The antibody Fv covers a patch of the bacterial mRNA interferase RelE/StbE made up of its N-terminus, a neighbouring helical surface and an acidic turn leading into a strand. The structures and binding effects described here all come from a model, with nothing measured at the bench.

Target: MPFEILYHPDVKLYDLQNIDKKTREKIKNVIEKRLRVAPQHYGKPLRKTLKGYWKLRVGDYRVVFKISGDEIWILGIIHRKDVY

Starting Fv: VH: DVQLQESGPSLVKPSQTLSLTCSVTGDSVKKRGFSWIRKFPGNRLEYMGYVYSRGTTYYNPSLKSRISITRDTSKNQYYLDLNSVTTEDTATYYCANNQLTYWGQGTLVTVSA VL: DIVLTQSPATLSVTPGNSVSLSCRASQSIEPILHWYQQKSHESPRLLIKFANELESGIPSRFSGSGSGTDFTLSINSVETEDFGMYFCQQYWEYTVTFGGGTKLEIK

Computed backbone of the complex, before any changes:
Amino acid sequence: MPFEILYHPDVKLYDLQNIDKKTREKIKNVIEKRLRVAPQHYGKPLRKTLKGYWKLRVGDYRVVFKISGDEIWILGIIHRKDVY
Amino acid sequence: DVQLQESGPSLVKPSQTLSLTCSVTGDSVKKRGFSWIRKFPGNRLEYMGYVYSRGTTYYNPSLKSRISITRDTSKNQYYLDLNSVTTEDTATYYCANNQLTYWGQGTLVTVSA
Amino acid sequence: DIVLTQSPATLSVTPGNSVSLSCRASQSIEPILHWYQQKSHESPRLLIKFANELESGIPSRFSGSGSGTDFTLSINSVETEDFGMYFCQQYWEYTVTFGGGTKLEIK
Repeated sequence: MPFEILYHPDVKLYDLQNIDKKTREKIKNVIEKRLRVAPQHYGKPLRKTLKGYWKLRVGDYRVVFKISGDEIWILGIIHRKDVY
Repeated sequence: DVQLQESGPSLVKPSQTLSLTCSVTGDSVKKRGFSWIRKFPGNRLEYMGYVYSRGTTYYNPSLKSRISITRDTSKNQYYLDLNSVTTEDTATYYCANNQLTYWGQGTLVTVSA
Repeated sequence: DIVLTQSPATLSVTPGNSVSLSCRASQSIEPILHWYQQKSHESPRLLIKFANELESGIPSRFSGSGSGTDFTLSINSVETEDFGMYFCQQYWEYTVTFGGGTKLEIK
């Protein structure tokens, strides 16, 4: 059951700018390999104020995403140290 | 209740284009993704391609550039065009949702001179 | 492309006995494997999702196991309505592929 991966413009403009090219391609590859096929198996649901959103860990980064129909919206790619 | 129904010719000559229609009721081709699958004589299944709710398509590389999947969201239909057919394209053609939980009944298309 | 090899090609069984059907992938597909049943003159029917998750409305005599490259569909106490073709399917790569099928027939 393949999902279409869609990146929020802010992720392209802000989150990815602070990540080197090699690491960006690794993160995108994991997103499109894991979330495209099984977002609920590889991701973990968020709770409380972020109920309805999901996270996926890729190395030192967290990917925040939402599932809508056959679409996966990538809403944040955040370094672990910057979650504070 | 989702229902899918294939329609089109049952006989196509070699080198022509096979064109099929899938009519969808109980769901929306604008809001959901849909697929084409075929079953050859001898029971081998081949996933031909799919279209997402936003209109983006994916095609099986084995069909190269011969395949096209399109939609008419106002009619709630999606279409298969397979160009330059040969007798090897003789199969039962199915439309289905991308989750493959709802399938049409299938339509046999014979490619013969 | 990822090749799914199903074995045996044909499996003859007396109703009431249990069977296992094999699907082997040419590379790891983790649990991204589904099982379908197709009876004569019918469309395929989803049985098992993600290797081991029973689809709603499917009898509990069906079960699935495996991960990586080796997957099994088990039918406990085969019933007469179970005869037909069984296919495994993967979509780990962009190109979706099916196994060659196993025909389950009455002995």

Numbering is sequential along each chain, and residues without a heavy-chain or light-chain label are the target's. Each variant is compared with the baseline, the best design so far.

## Variant 1: light-chain 93 and 94

Glycine goes in place of light-chain Glu93, which grazes Arg36, and aspartate in place of light-chain Tyr94, which rests against it. Predicted binding is essentially unchanged, so the baseline stays. Neither new residue holds a contact, and a neighbouring hydrogen bond to Arg36 disappears, suggesting this edge contributes little.

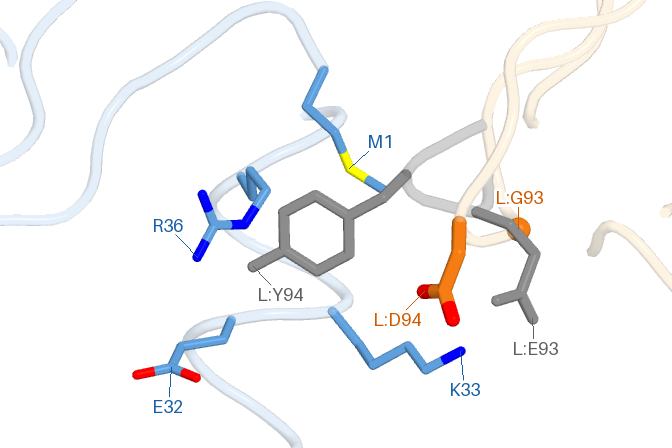
Glycine and aspartate at light-chain 93 and 94 near Arg36, with old side chains gray, new ones orange and target residues blue. Throughout, dashed lines are the polar contacts of just the one model drawn; the text counts only contacts that most of the models share.

## Variant 2: heavy-chain 52 and 98

Phenylalanine goes in place of heavy-chain Tyr52, which contacts Phe3 and Glu4 and hydrogen-bonds to the Phe3 backbone, and leucine in place of heavy-chain Asn98, which brushes Met1 and Pro2. The pair ranks better and becomes the baseline. The phenylalanine gives up the hydrogen bond but adds packing against Pro2 and Asp70, while the leucine makes only glancing contacts. Less polar surroundings may suit the target's hydrophobic N-terminal side chains.

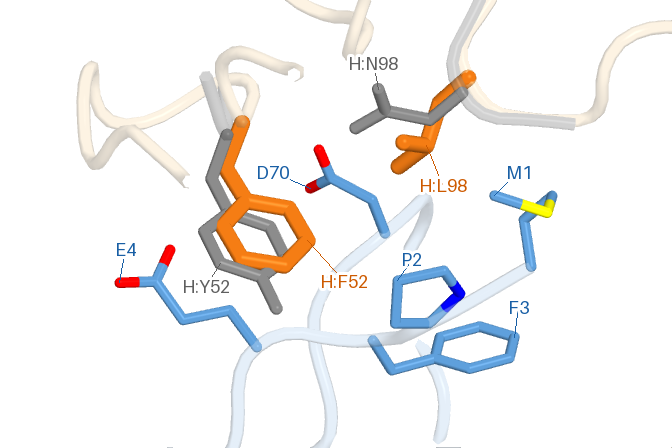
Phenylalanine and leucine at heavy-chain 52 and 98, beside Met1 through Glu4 and Asp70.

## Variant 3: heavy-chain 52, light-chain 30

Tyrosine returns in place of heavy-chain Phe52, which spans Pro2 through Glu4 and Asp70, with aspartate in place of light-chain Glu30, a hydrogen-bond partner of Tyr42. Predicted binding is weaker. The shorter acid scarcely reaches Tyr42, and the tyrosine trades some packing for backbone hydrogen bonds. Either could be responsible.

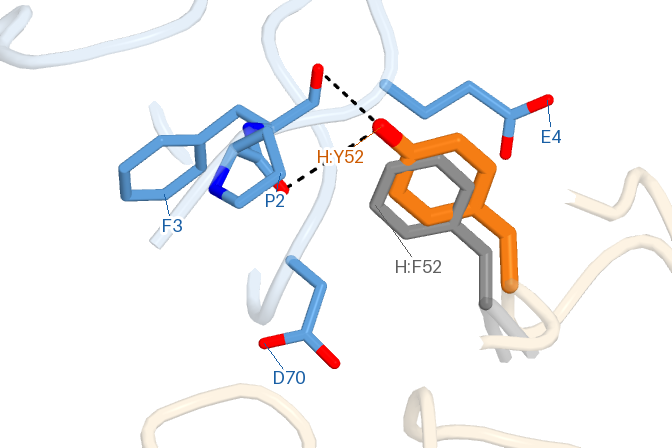
Tyrosine at heavy-chain 52, beside Pro2, Phe3, Glu4 and Asp70.

## Variant 4: heavy-chain 50 and 100

Here histidine stands in place of heavy-chain Tyr50, which lies against Pro2, and arginine in place of heavy-chain Leu100, which lies against Met1. This is expected to reduce affinity sharply. The histidine shifts to Met1 and the arginine finds no stable partner, probably disrupting the nonpolar enclosure of the N-terminus.

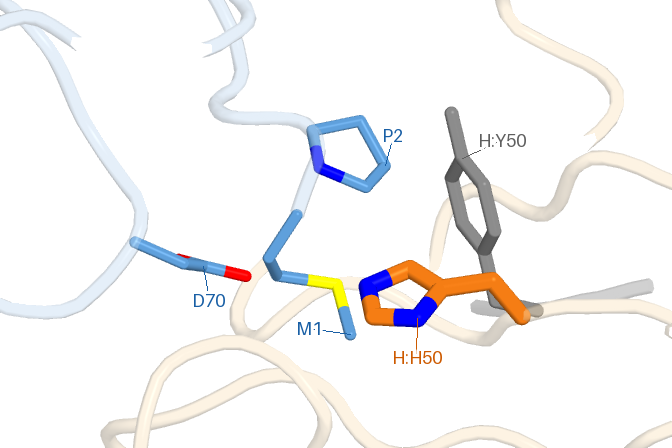
Histidine at heavy-chain 50, with Met1, Pro2 and Asp70.

## Variant 5: heavy-chain 52 and 98

Tryptophan goes in place of heavy-chain Phe52, over Pro2 through Glu4 and Asp70, and alanine in place of heavy-chain Leu98, which skims Met1, Pro2 and Asp70. The variant ranks far worse. The model cannot place it reliably on the target, so contacts offer no explanation.

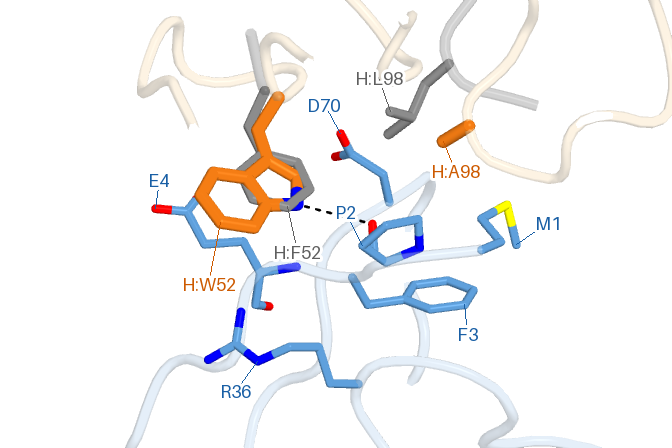
Tryptophan and alanine at heavy-chain 52 and 98, with Met1 through Glu4 and Asp70.

## Variant 6: heavy-chain 52 and 53

Tyrosine in place of heavy-chain Phe52, on the N-terminal segment, accompanies isoleucine in place of heavy-chain Ser53, which hydrogen-bonds to Asp70 through backbone and side chain. By the model, binding is much less likely. The isoleucine leans on Glu71 and those bonds vanish, which may compound the tyrosine's narrower packing.

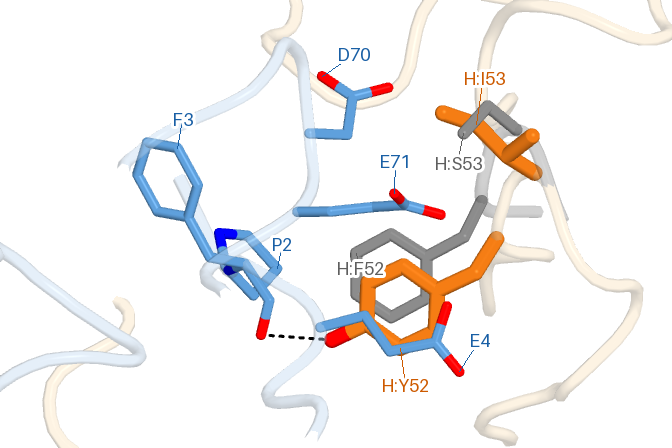
Tyrosine and isoleucine at heavy-chain 52 and 53, near Phe3, Asp70 and Glu71.

## Variant 7: heavy-chain 56 and 99

Lysine goes in place of heavy-chain Thr56, which hydrogen-bonds to Glu4, and arginine in place of heavy-chain Gln99, which just reaches Met1. The mutations are predicted to strengthen binding, and both are kept. The lysine only grazes Glu4, but the arginine forms a salt bridge with Asp70, hydrogen-bonds to the Met1 and Pro2 backbone, and lies against Met1 and Phe3. That network plausibly outweighs the loss of the bonds between heavy-chain Ser53 and Asp70, though neither mutation is tested alone.

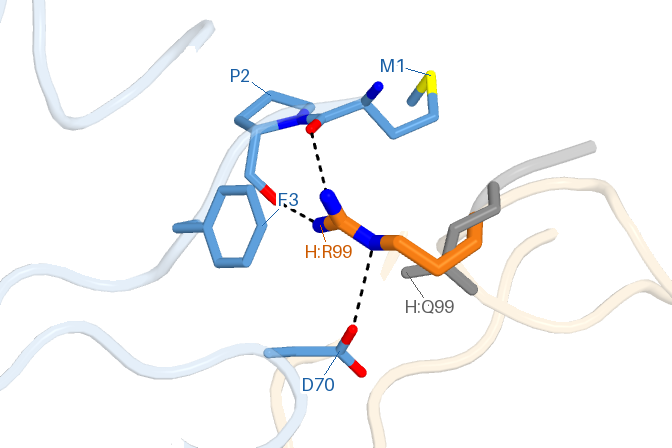
Arginine at heavy-chain 99, with Met1, Pro2, Phe3 and Asp70.

## Variant 8: heavy-chain 33 and 52

Asparagine in place of heavy-chain Gly33, whose backbone hydrogen-bonds to Asp70, joins tyrosine in place of heavy-chain Phe52, which covers Pro2 through Glu4. Predicted binding is much weaker. The asparagine touches Asp70 without that bond, and the tyrosine bonds to Phe3 but packs only against Glu4. Glycine may allow a closer backbone approach.

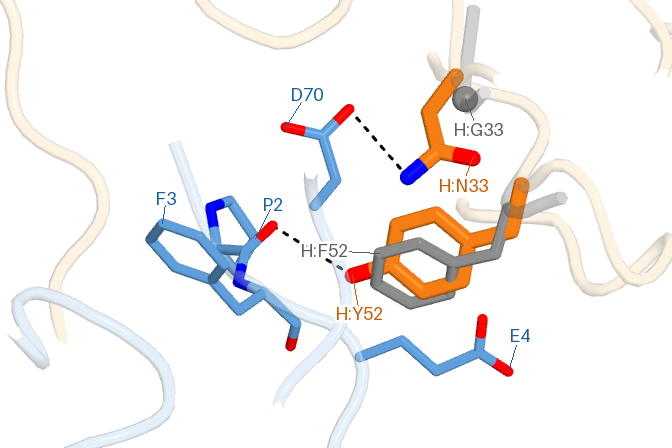
Asparagine and tyrosine at heavy-chain 33 and 52, near Phe3, Glu4 and Asp70.

## Variant 9: heavy-chain 52 and 98

The starting residues return: tyrosine in place of heavy-chain Phe52, on Pro2 through Glu4, and asparagine in place of heavy-chain Leu98, now seated against Met1 and Asp70. This ranks far worse. Both make backbone hydrogen bonds to the target, but heavy-chain Arg99 loses its bond to Pro2. The new polar groups may disturb the existing network.

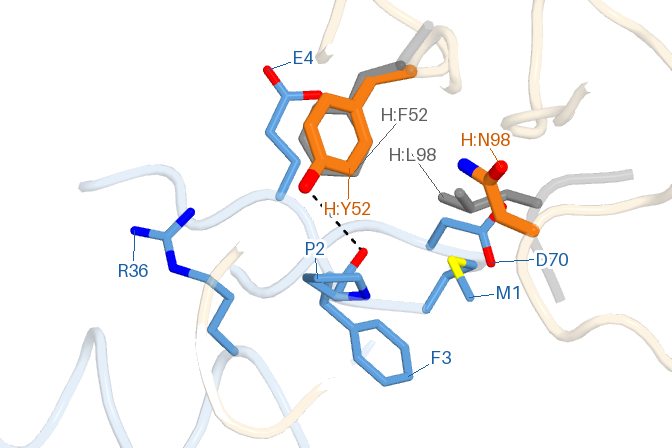
Tyrosine and asparagine at heavy-chain 52 and 98, beside Met1 through Glu4 and Asp70.

## Variant 10: heavy-chain 56 and 98

Histidine goes in place of heavy-chain Lys56, at the fringe of Glu4, and asparagine in place of heavy-chain Leu98, against Met1 and Asp70. A large drop in affinity is expected. The histidine has no lasting contact and the asparagine only brushes the leucine's partners, pointing to looser packing around Met1.

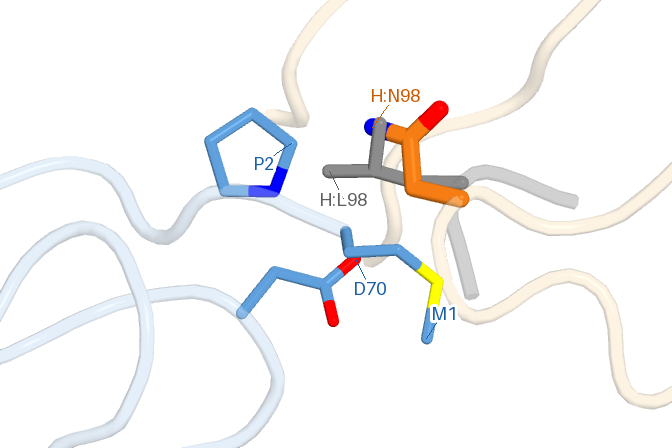
Asparagine at heavy-chain 98, with Met1, Pro2 and Asp70.

## Variant 11: heavy-chain 50 and 52

This variant has asparagine in place of heavy-chain Tyr50 and leucine in place of heavy-chain Phe52, rings that together cover Met1 through Glu4. It is far less likely to bind, by the model. Only a faint leucine contact with Glu4 remains from these positions, so the smaller side chains apparently cannot span this surface.

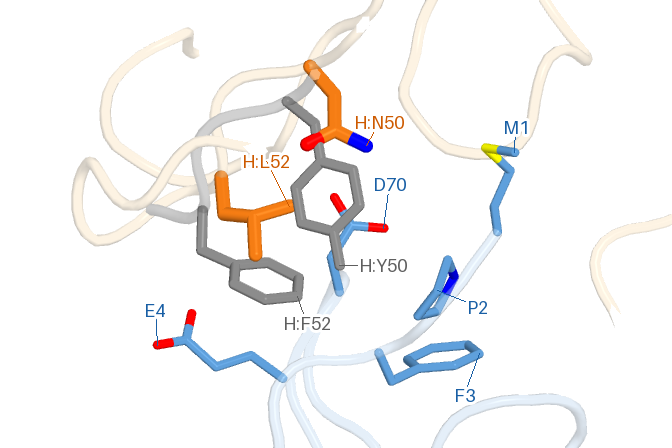
Asparagine and leucine at heavy-chain 50 and 52, with Met1 through Glu4.

## Variant 12: heavy-chain 50 and 99

Histidine goes in place of heavy-chain Tyr50, on Met1 and Pro2, and tyrosine in place of heavy-chain Arg99, which links the N-terminus to Asp70. The pair is predicted to weaken binding greatly. The histidine hardly reaches Pro2. The tyrosine keeps Met1 and Phe3 and bonds to the Gly69 backbone, but cannot form the salt bridge. Lost packing and lost charge may both matter.

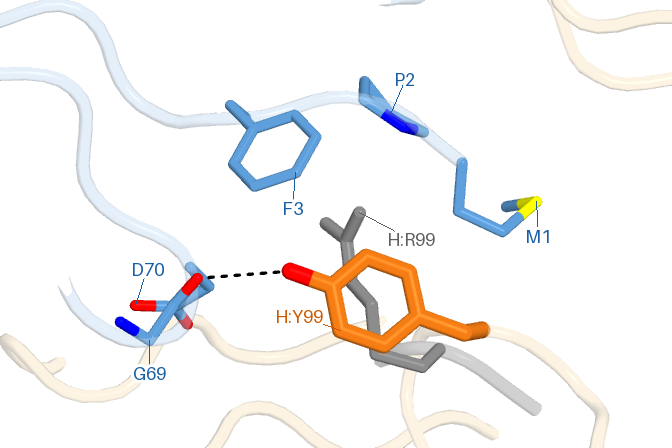
Tyrosine at heavy-chain 99, with Met1, Phe3, Gly69 and Asp70.

## Variant 13: heavy-chain 98, light-chain 50

Asparagine in place of heavy-chain Leu98, against Met1 and Asp70, comes with tyrosine in place of light-chain Phe50, against Ala38. The result ranks far worse. The tyrosine retains Ala38, while the asparagine keeps Met1 but loses Asp70. Having now fared badly with different partners, the asparagine is the likelier cause.

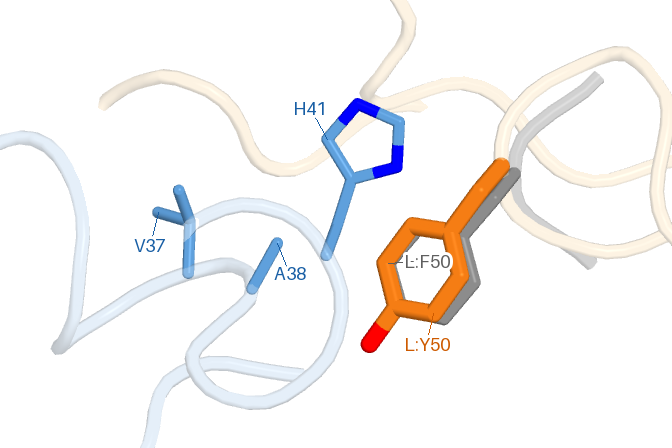
Tyrosine at light-chain 50, beside Val37, Ala38 and His41.

## Variant 14: light-chain 31 and 92

Phenylalanine goes in place of light-chain Pro31, which touches His41, and tyrosine in place of light-chain Trp92, which touches Val37. This is expected to enhance affinity, and both join the baseline. The phenylalanine spreads across Ala38, His41 and Tyr42, while the tyrosine gives up Val37 and makes a backbone hydrogen bond to Arg36. Broader coverage of the helical surface may explain the pair's gain.

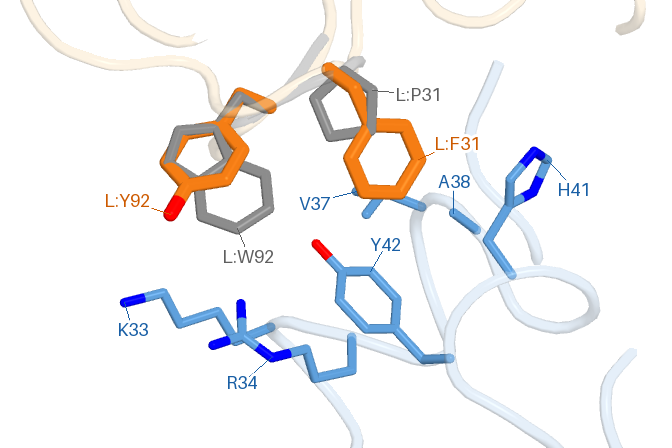
Phenylalanine and tyrosine at light-chain 31 and 92, near Val37, Ala38, His41 and Tyr42.

## Variant 15: light-chain 91 and 96

Serine goes in place of light-chain Tyr91, which contacts Met1, Pro2 and Val37 and hydrogen-bonds to the target backbone, and glycine in place of light-chain Val96, on Met1. The ranking hardly moves, and the baseline stands. The serine makes only faint contacts and the glycine no steady ones. Light-chain His34 and light-chain Leu46 now meet Met1, perhaps compensating.

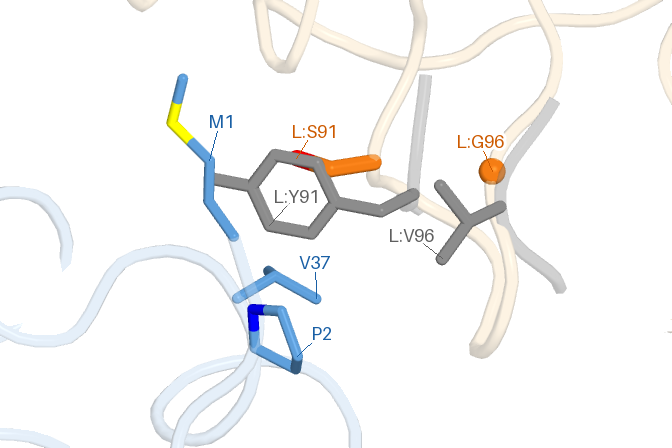
Serine and glycine at light-chain 91 and 96, with Met1, Pro2 and Val37.

## What the target wants

The best design is variant 14, which also carries the mutations of variants 2 and 7 and ranks far better than the start.

Final Fv: VH: DVQLQESGPSLVKPSQTLSLTCSVTGDSVKKRGFSWIRKFPGNRLEYMGYVFSRGKTYYNPSLKSRISITRDTSKNQYYLDLNSVTTEDTATYYCANLRLTYWGQGTLVTVSA VL: DIVLTQSPATLSVTPGNSVSLSCRASQSIEFILHWYQQKSHESPRLLIKFANELESGIPSRFSGSGSGTDFTLSINSVETEDFGMYFCQQYYEYTVTFGGGTKLEIK

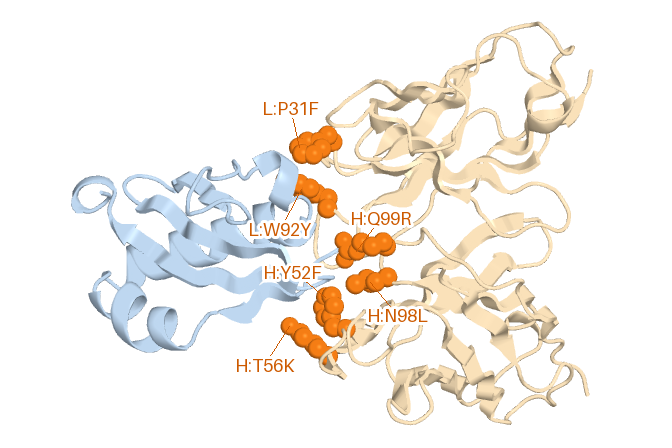
The final complex, with the target pale blue, the binder pale orange and side chains that differ from the start as orange spheres.

The predictions favor a largely hydrophobic cradle for Met1 through Phe3, built from tyrosine at heavy-chain 50, phenylalanine at heavy-chain 52 and leucines at heavy-chain 98 and 100. They also favor arginine at heavy-chain 99 to tie the N-terminus to Asp70, small residues at heavy-chain 33 and 53 beside the acidic turn, and phenylalanine and tyrosine at light-chain 31 and 92 against the helical surface.

The changes to avoid, by the model, are shrinking heavy-chain Tyr50, exchanging heavy-chain Phe52 even for another aromatic, and putting polar residues at heavy-chain 98 or 100. Light-chain positions 91, 93, 94 and 96 appear tolerant despite their contacts. Because every mutation comes paired with another, each single-position preference remains an inference.